Nanobody variants against an SH3 domain-containing protein from Acidocella aminolytica

Target sequence: MVNCQVVADHDRSYEAPIFGTVGDVVKIVRREDDEPGWMWCEHSASGLAGWVPEAFLEREDEHSAATLRRNYSAMELTVVVGQSLMMFETVAGWTWCASAEGDAGWVPNHKLATS

Starting nanobody, numbered sequentially along the chain: QVQLQESGGGLVAAGGSLRLSCAASGNIFSIYIMGWYRQAPGKERELVASIISEEFTKYADSVKGRFTISRDNAKNTVYLAMASLKPEDTAVYYCAASKDYIFGFGGPSGKGVDYWGQGTQVTVSS

Structure prediction before any mutation:
Amino acid sequence: MVNCQVVADHDRSYEAPIFGTVGDVVKIVRREDDEPGWMWCEHSASGLAGWVPEAFLEREDEHSAATLRRNYSAMELTVVVGQSLMMFETVAGWTWCASAEGDAGWVPNHKLATS
Amino acid sequence: QVQLQESGGGLVAAGGSLRLSCAASGNIFSIYIMGWYRQAPGKERELVASIISEEFTKYADSVKGRFTISRDNAKNTVYLAMASLKPEDTAVYYCAASKDYIFGFGGPSGKGVDYWGQGTQVTVSS
């Protein structure tokens, strides 16, 4: 776990994106063309949709069905310049961070600076 | 594999103070979040305060400004300093820990806490 500073504002893109626990079944709808490594998925039980890292999906082939390899939330963290965050995991250009207020979510790497 | 041991509970007059301690032992490097829950008679267990490292804390609205959670990583111990205690704070207080950095204590899986302490009684008399 590493502290960082926000260097550009970020507003979350979705208010209620996909989340689930390891083993949950999802449908892969499409691949992100502009940010490699992300798949737009729909949770089979809840119907919630959102971006999921391809690395976090267990697939048997190129069919749309997959399962989550781990607990996951697609929630992005809304942050402002100068805010301090704790960084946990980086994947495909985004980092899962936590704020001092106890909120957590993805922040684009280019909006963060570490010392 | 993780054991949590509370101490510091007891009887105190309204307006008084107590400091709870929770020592963690075992395979503690995987712990993401620690905190305190409480359960009053006839009520559901509720989150009181949580901490992710020394600087990242969260509090229930009912205790904000009166309670302070802190963590000593060298001793693997979490503290709850309780001040300006009210009779409504009377409860069994439980230390809690989780490895889940996605959902912390809350989450859709229905089990947000991985490890519980045995609980310590706090009683605030009027």

Every structure and binding outcome here is computed, and none has been measured.

Step 1. The binder takes three swaps: I to L at position 52 in CDR2, and Y to I at position 101 and I to T at position 102 in CDR3. I52 rests on target M86. Y101 hydrogen-bonds to target R70 and E89 and lies against F88, E89 and W96, while I102 touches target N71, Y72, S73 and W96. The calculation favors the combination, which becomes the parent, the design that subsequent swaps build on. L52 reaches target M1, M86 and F88. I101 gives up the side-chain hydrogen bonds but keeps F88 and a backbone hydrogen bond to W96, and T102 retains N71 and Y72. Binder F105 gains a backbone hydrogen bond with target G102, while binder F103 loses target G20. Aliphatic side chains may suit the nonpolar strand surface around F88, but no single swap can take the credit.

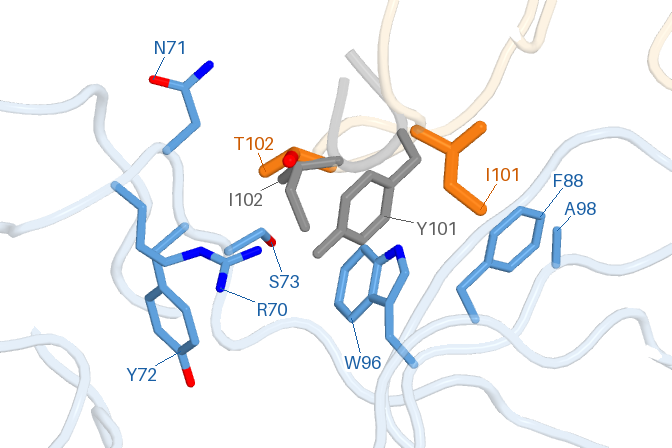
Y to I at position 101 and I to T at position 102, near target N71, Y72, F88 and W96, with old side chains gray, new ones orange and target residues blue. Each close-up shows one of several predicted models, with close polar atoms joined by dashes; a bond that most other predictions lack is treated as absent in the text.

Step 2. The swap is G to Y at position 104 in CDR3, where the glycine only grazes target G102 and A104. The predicted loss is large, and the parent stays. The variant finds no reliable placement on the target. A ring may not fit so close to the target strand, or the loop may need a backbone shape that glycine adopts most easily.

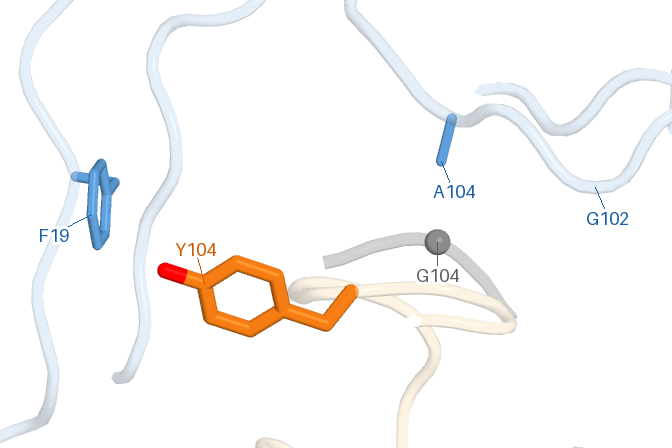
G to Y at position 104, overlaid on the parent's pose beside target F19, G102 and A104.

Step 3. CDR2 changes from S to L at position 53, whose serine makes only glancing contact with target M86. This is predicted to stabilize the complex and is carried forward. L53 lies against target M1 and M86, taking over M1 from binder L52. Binder E55 now hydrogen-bonds to target N3 and touches M86, and binder I101 reaches target A98. Leucine is a reasonable partner for methionines, though the gain may owe as much to the way its neighbors settle.

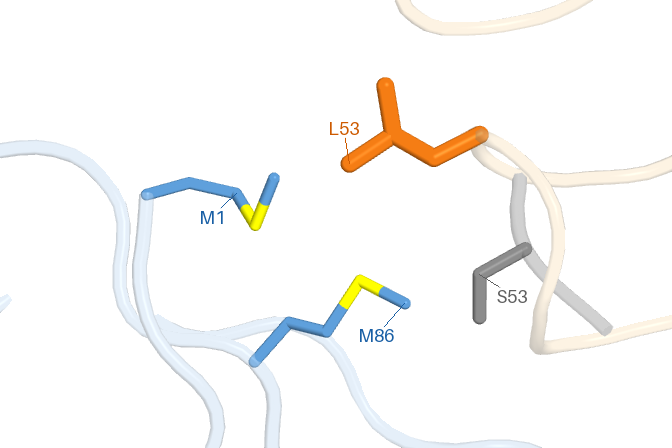
S to L at position 53 beside target M1 and M86, with the old binder overlaid on the new pose.

Step 4. The swap is T to V at position 102, where the threonine sits against the target loop residues N71 and Y72. The calculation strongly disfavors it, so threonine stays. No dependable pose emerges. Valine has nearly the same shape, with a methyl in place of the hydroxyl, so polarity may matter here. However, the threonine shows no hydrogen bond to the target and the starting design had isoleucine, which leaves the size of the loss unexplained.

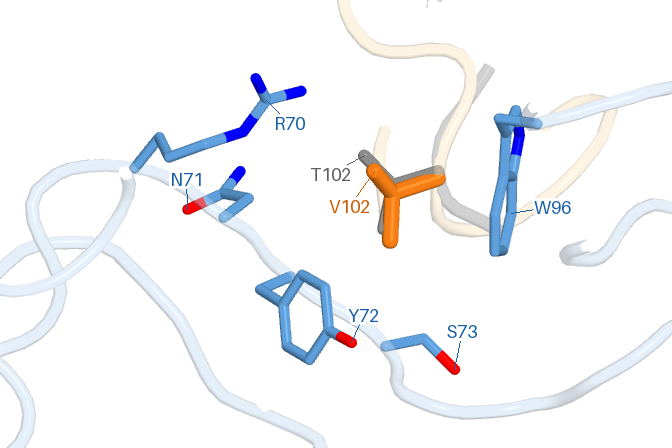
T to V at position 102, near target N71, Y72, S73 and W96.

Step 5. CDR3 goes from F to W at position 105. The phenylalanine touches target G102 and shares a backbone hydrogen bond with it. The variant is predicted to bind more tightly and becomes the parent. W105 keeps those interactions, spreads onto target A100 and hydrogen-bonds to the backbone of target S99. Binder K58 gains a hydrogen bond to the backbone of target E101, and binder F103 reaches target S73. Tryptophan probably suits this turn because small residues leave room for a broad ring, and its indole NH supplies a donor that phenylalanine lacks.

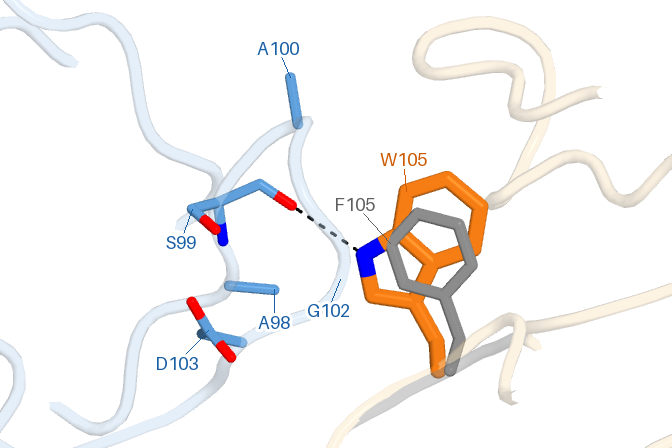
F to W at position 105, near target S99, A100 and G102.

Step 6. Three swaps come together: L to F at position 52, F to L at position 56 and I to K at position 101. L52 touches target M86 and F88, and F56 covers target L85, S99 and A100. I101 meets target F88 and A98, with its backbone bonded to W96. The set is expected to hurt badly and is dropped. The model cannot place this binder with confidence. Crowding at 52, loss of the ring at 56 or a charge against the nonpolar patch at 101 could each be responsible.

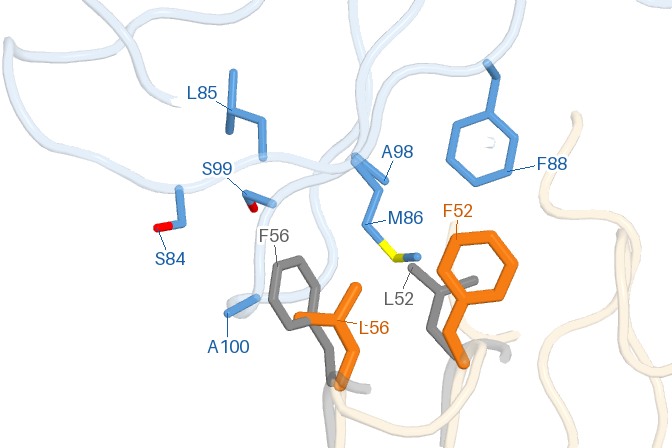
F to L at position 56 and L to F at position 52, overlaid on the parent's pose near target L85, M86, F88 and A100.

Step 7. The swaps are Y to W at position 32 in CDR1 and L to Y at position 52. Y32 lies against target M1 and F88, and L52 against target M86 and F88. The pair is predicted to destabilize the complex severely, leaving the parent in place. The binding pose becomes uncertain. Both side chains grow beside the same target phenylalanine, so crowding is plausible, although either swap might be enough alone.

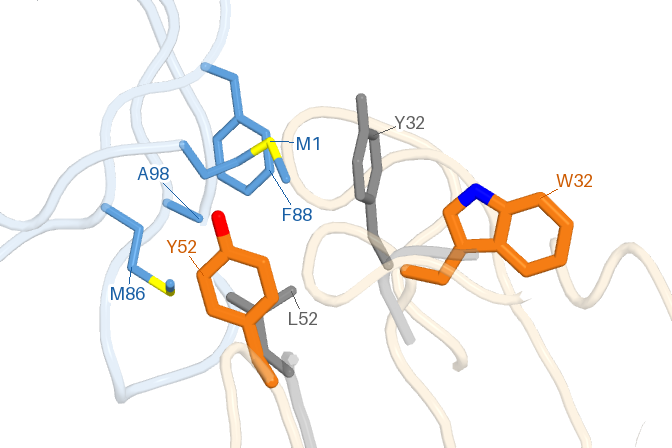
L to Y at position 52 and Y to W at position 32, overlaid on the parent's pose near target M1, M86 and F88.

Step 8. This variant combines Y to W at position 32, F to N at position 56 and W to D at position 105. Y32 touches target M1 and F88, and F56 touches target L85, S99 and A100. W105 covers target A100 and G102 and bonds to the backbone at S99 and G102. The result is a large predicted loss, and none of the swaps is kept. No credible complex forms in the model. Small polar residues replace the rings around target A100, probably uncovering that surface, and aspartate cannot stand in for the indole donor. The share due to W32 is unknown.

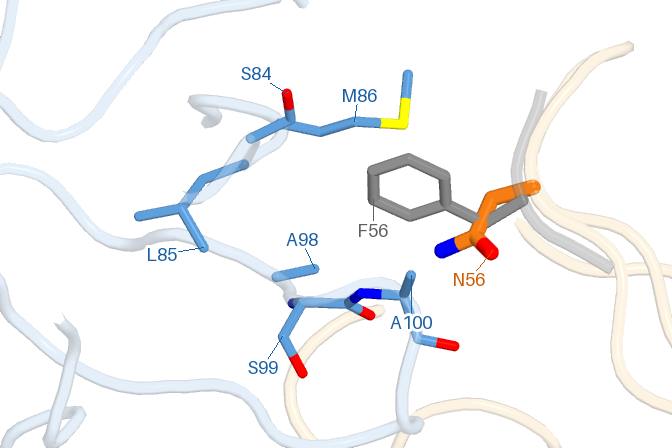
F to N at position 56, overlaid on the parent's pose near target L85, S99 and A100.

Step 9. The binder receives F to G at position 56 and F to S at position 103. F56 rests on target L85, S99 and A100, while F103 in CDR3 meets target F19 and S73. These swaps are heavily disfavored by the calculation, and both phenylalanines remain. The variant has no settled pose. Removing rings from separate patches likely costs too much nonpolar contact, but the effects cannot be told apart.

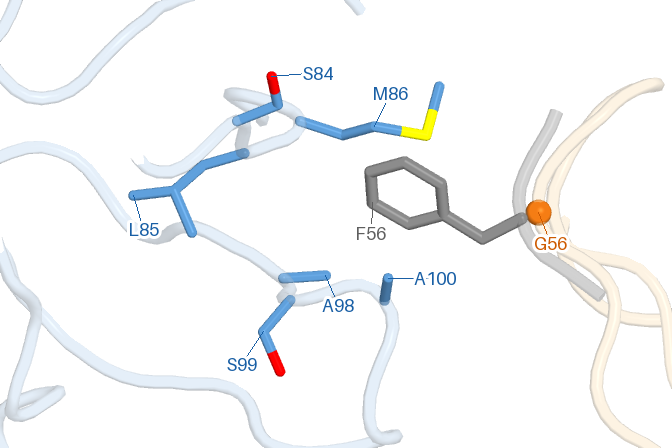
F to G at position 56, overlaid on the parent's pose near target L85, S99 and A100.

Step 10. CDR3 takes T to S at position 102 and F to Y at position 103. T102 touches target N71 and Y72, and F103 touches target F19 and S73. The variant is predicted to bind much more weakly and is set aside. S102 stays against target N71 and hydrogen-bonds to its backbone, but loses Y72. Y103 keeps F19 and S73, adds N71 and bonds to the backbone of target G20. Losing threonine's methyl or burying tyrosine's hydroxyl may be costly, though the contacts do not account for so large a drop. New hydrogen bonds do not guarantee a predicted gain.

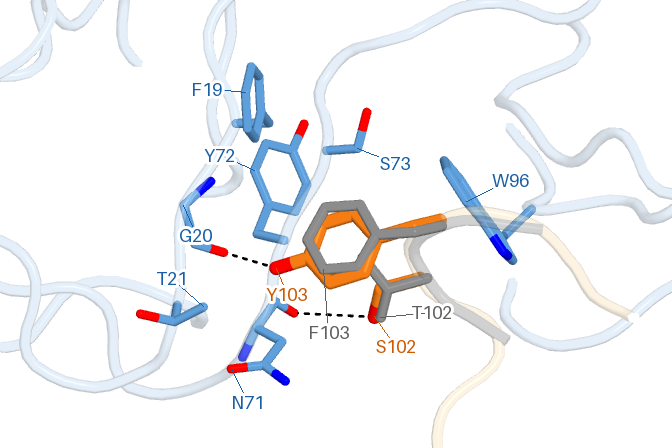
F to Y at position 103 and T to S at position 102, near target F19, G20, N71, Y72 and S73.

Step 11. The swaps are L to S at position 53, restoring the starting residue, and K to N at position 99 in CDR3. L53 touches target M1 and M86, whereas K99 has no lasting contact with the target. Together they give a predicted gain and form the new parent. S53 touches only target M1, N99 also stays clear of the target, and binder F56 extends to target S84. Since leucine was favored over serine in step 3, asparagine may be helping indirectly, perhaps through the shape or charge of CDR3. It is not tested alone, so this remains an inference.

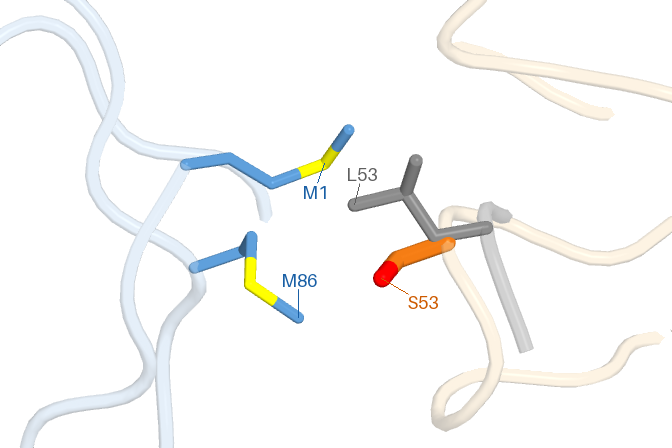
L to S at position 53, beside target M1 and M86.

Step 12. CDR2 takes E to W at position 55 and F to Y at position 56. E55 hydrogen-bonds to target N3 and touches M86, and F56 spans target S84, L85, S99 and A100. The pair is expected to hurt, so the parent is unchanged. W55 keeps M86 but loses the bond to N3, and Y56 keeps S99 and A100 but leaves S84 and L85. The missing polar partner for N3 and the reduced coverage of the strand are both plausible causes.

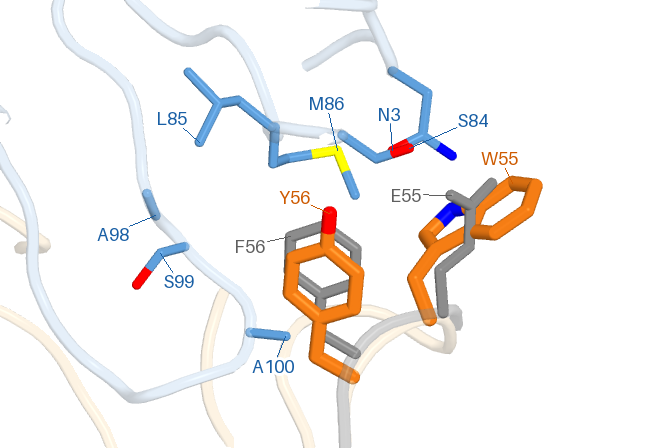
F to Y at position 56 and E to W at position 55, near target N3, S84, L85, M86 and A100.

Step 13. The swap is G to K at position 104, where the glycine brushes target G102, D103 and A104. Lysine is predicted to destabilize the complex greatly and is not adopted. The model offers no trustworthy pose, despite the possible attraction to target D103. With tyrosine also disfavored, the likely constraint is space or backbone geometry.

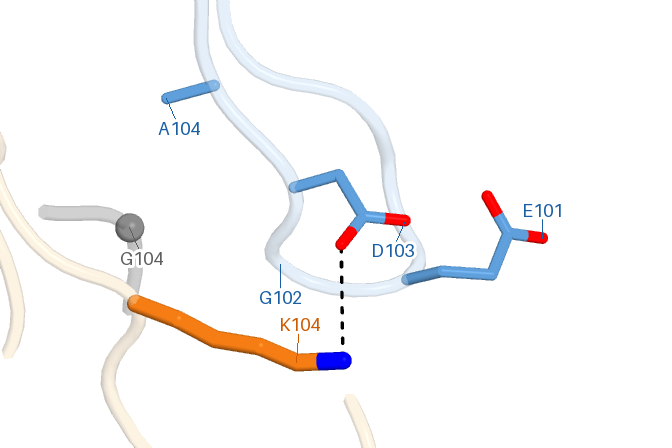
G to K at position 104, near target E101, G102, D103 and A104.

Step 14. The variant carries E to Y at position 55 and F to T at position 56. E55 bonds to target N3 and lies against M86, while F56 covers target S84, L85, S99 and A100. The calculation disfavors this pair by a wide margin, and the parent stands. The binder's placement is again unresolved. Threonine is probably too short to span the phenylalanine's patch, and tyrosine may not reproduce glutamate's bond to N3.

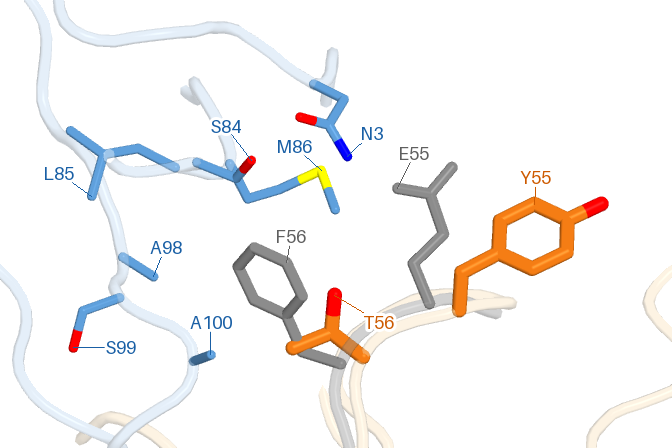
F to T at position 56 and E to Y at position 55, overlaid on the parent's pose near target N3, L85, M86 and A100.

Step 15. The swap T to V at position 102 returns, now in a parent carrying S53, N99 and W105. The threonine still touches target N71 and Y72. A large predicted loss follows, and threonine is retained. This time there is a pose, with V102 against target N71, Y72 and S73. Elsewhere, binder S53 loses target M1, F56 loses target S84, and K58 loses its bond to the backbone of target E101. The swap may shift the whole binder enough to loosen CDR2, though the local contacts do not show why.

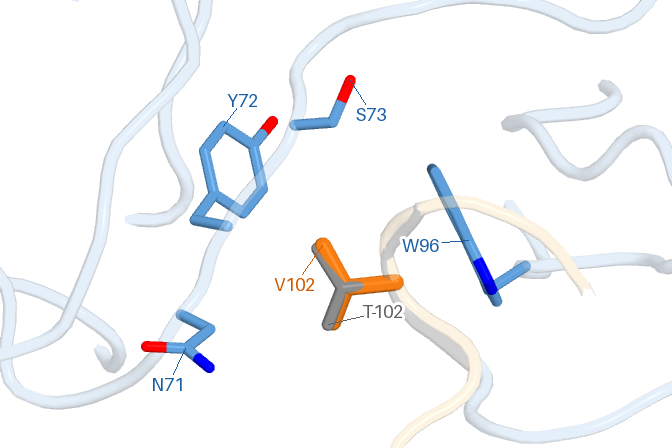
T to V at position 102, near target N71, Y72, S73 and W96.

The best design overall comes from step 11. It differs from the start by L52, N99, I101, T102 and W105, has a confidently modelled interface, and is predicted to bind much more tightly.

Final nanobody: QVQLQESGGGLVAAGGSLRLSCAASGNIFSIYIMGWYRQAPGKERELVASILSEEFTKYADSVKGRFTISRDNAKNTVYLAMASLKPEDTAVYYCAASNDITFGWGGPSGKGVDYWGQGTQVTVSS

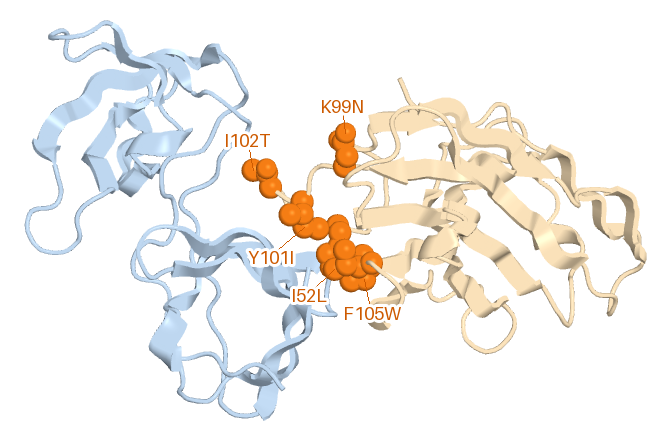
The final complex, with the target pale blue, the binder pale orange and side chains that differ from the start as orange spheres.

For this target, the predictions favor nonpolar coverage of the strand surface at M86, F88 and A98, supplied by binder Y32 and the aliphatic L52 and I101. They favor rings around target A100: phenylalanine at binder position 56, reaching S84 and L85, and tryptophan at 105, donating a hydrogen bond to the S99 backbone. Binder F103 meets target F19, and threonine is preferred to valine at binder position 102, beside target N71 and Y72. Hydrogen bonds from binder E55, K58 and D100 to target N3, E101 and N71, respectively, surround these patches, along with backbone bonds from binder 101 and 105 to target W96 and G102. Binder position 53 accepts either serine or leucine, depending on context.

The clearest swaps to avoid, each disfavored on its own, are tyrosine or lysine in place of binder G104 and valine in place of T102. The predictions also argue against larger rings at binder positions 32 and 52, aromatics at 55, and replacing F56, F103 or W105, though that evidence comes only from combined swaps.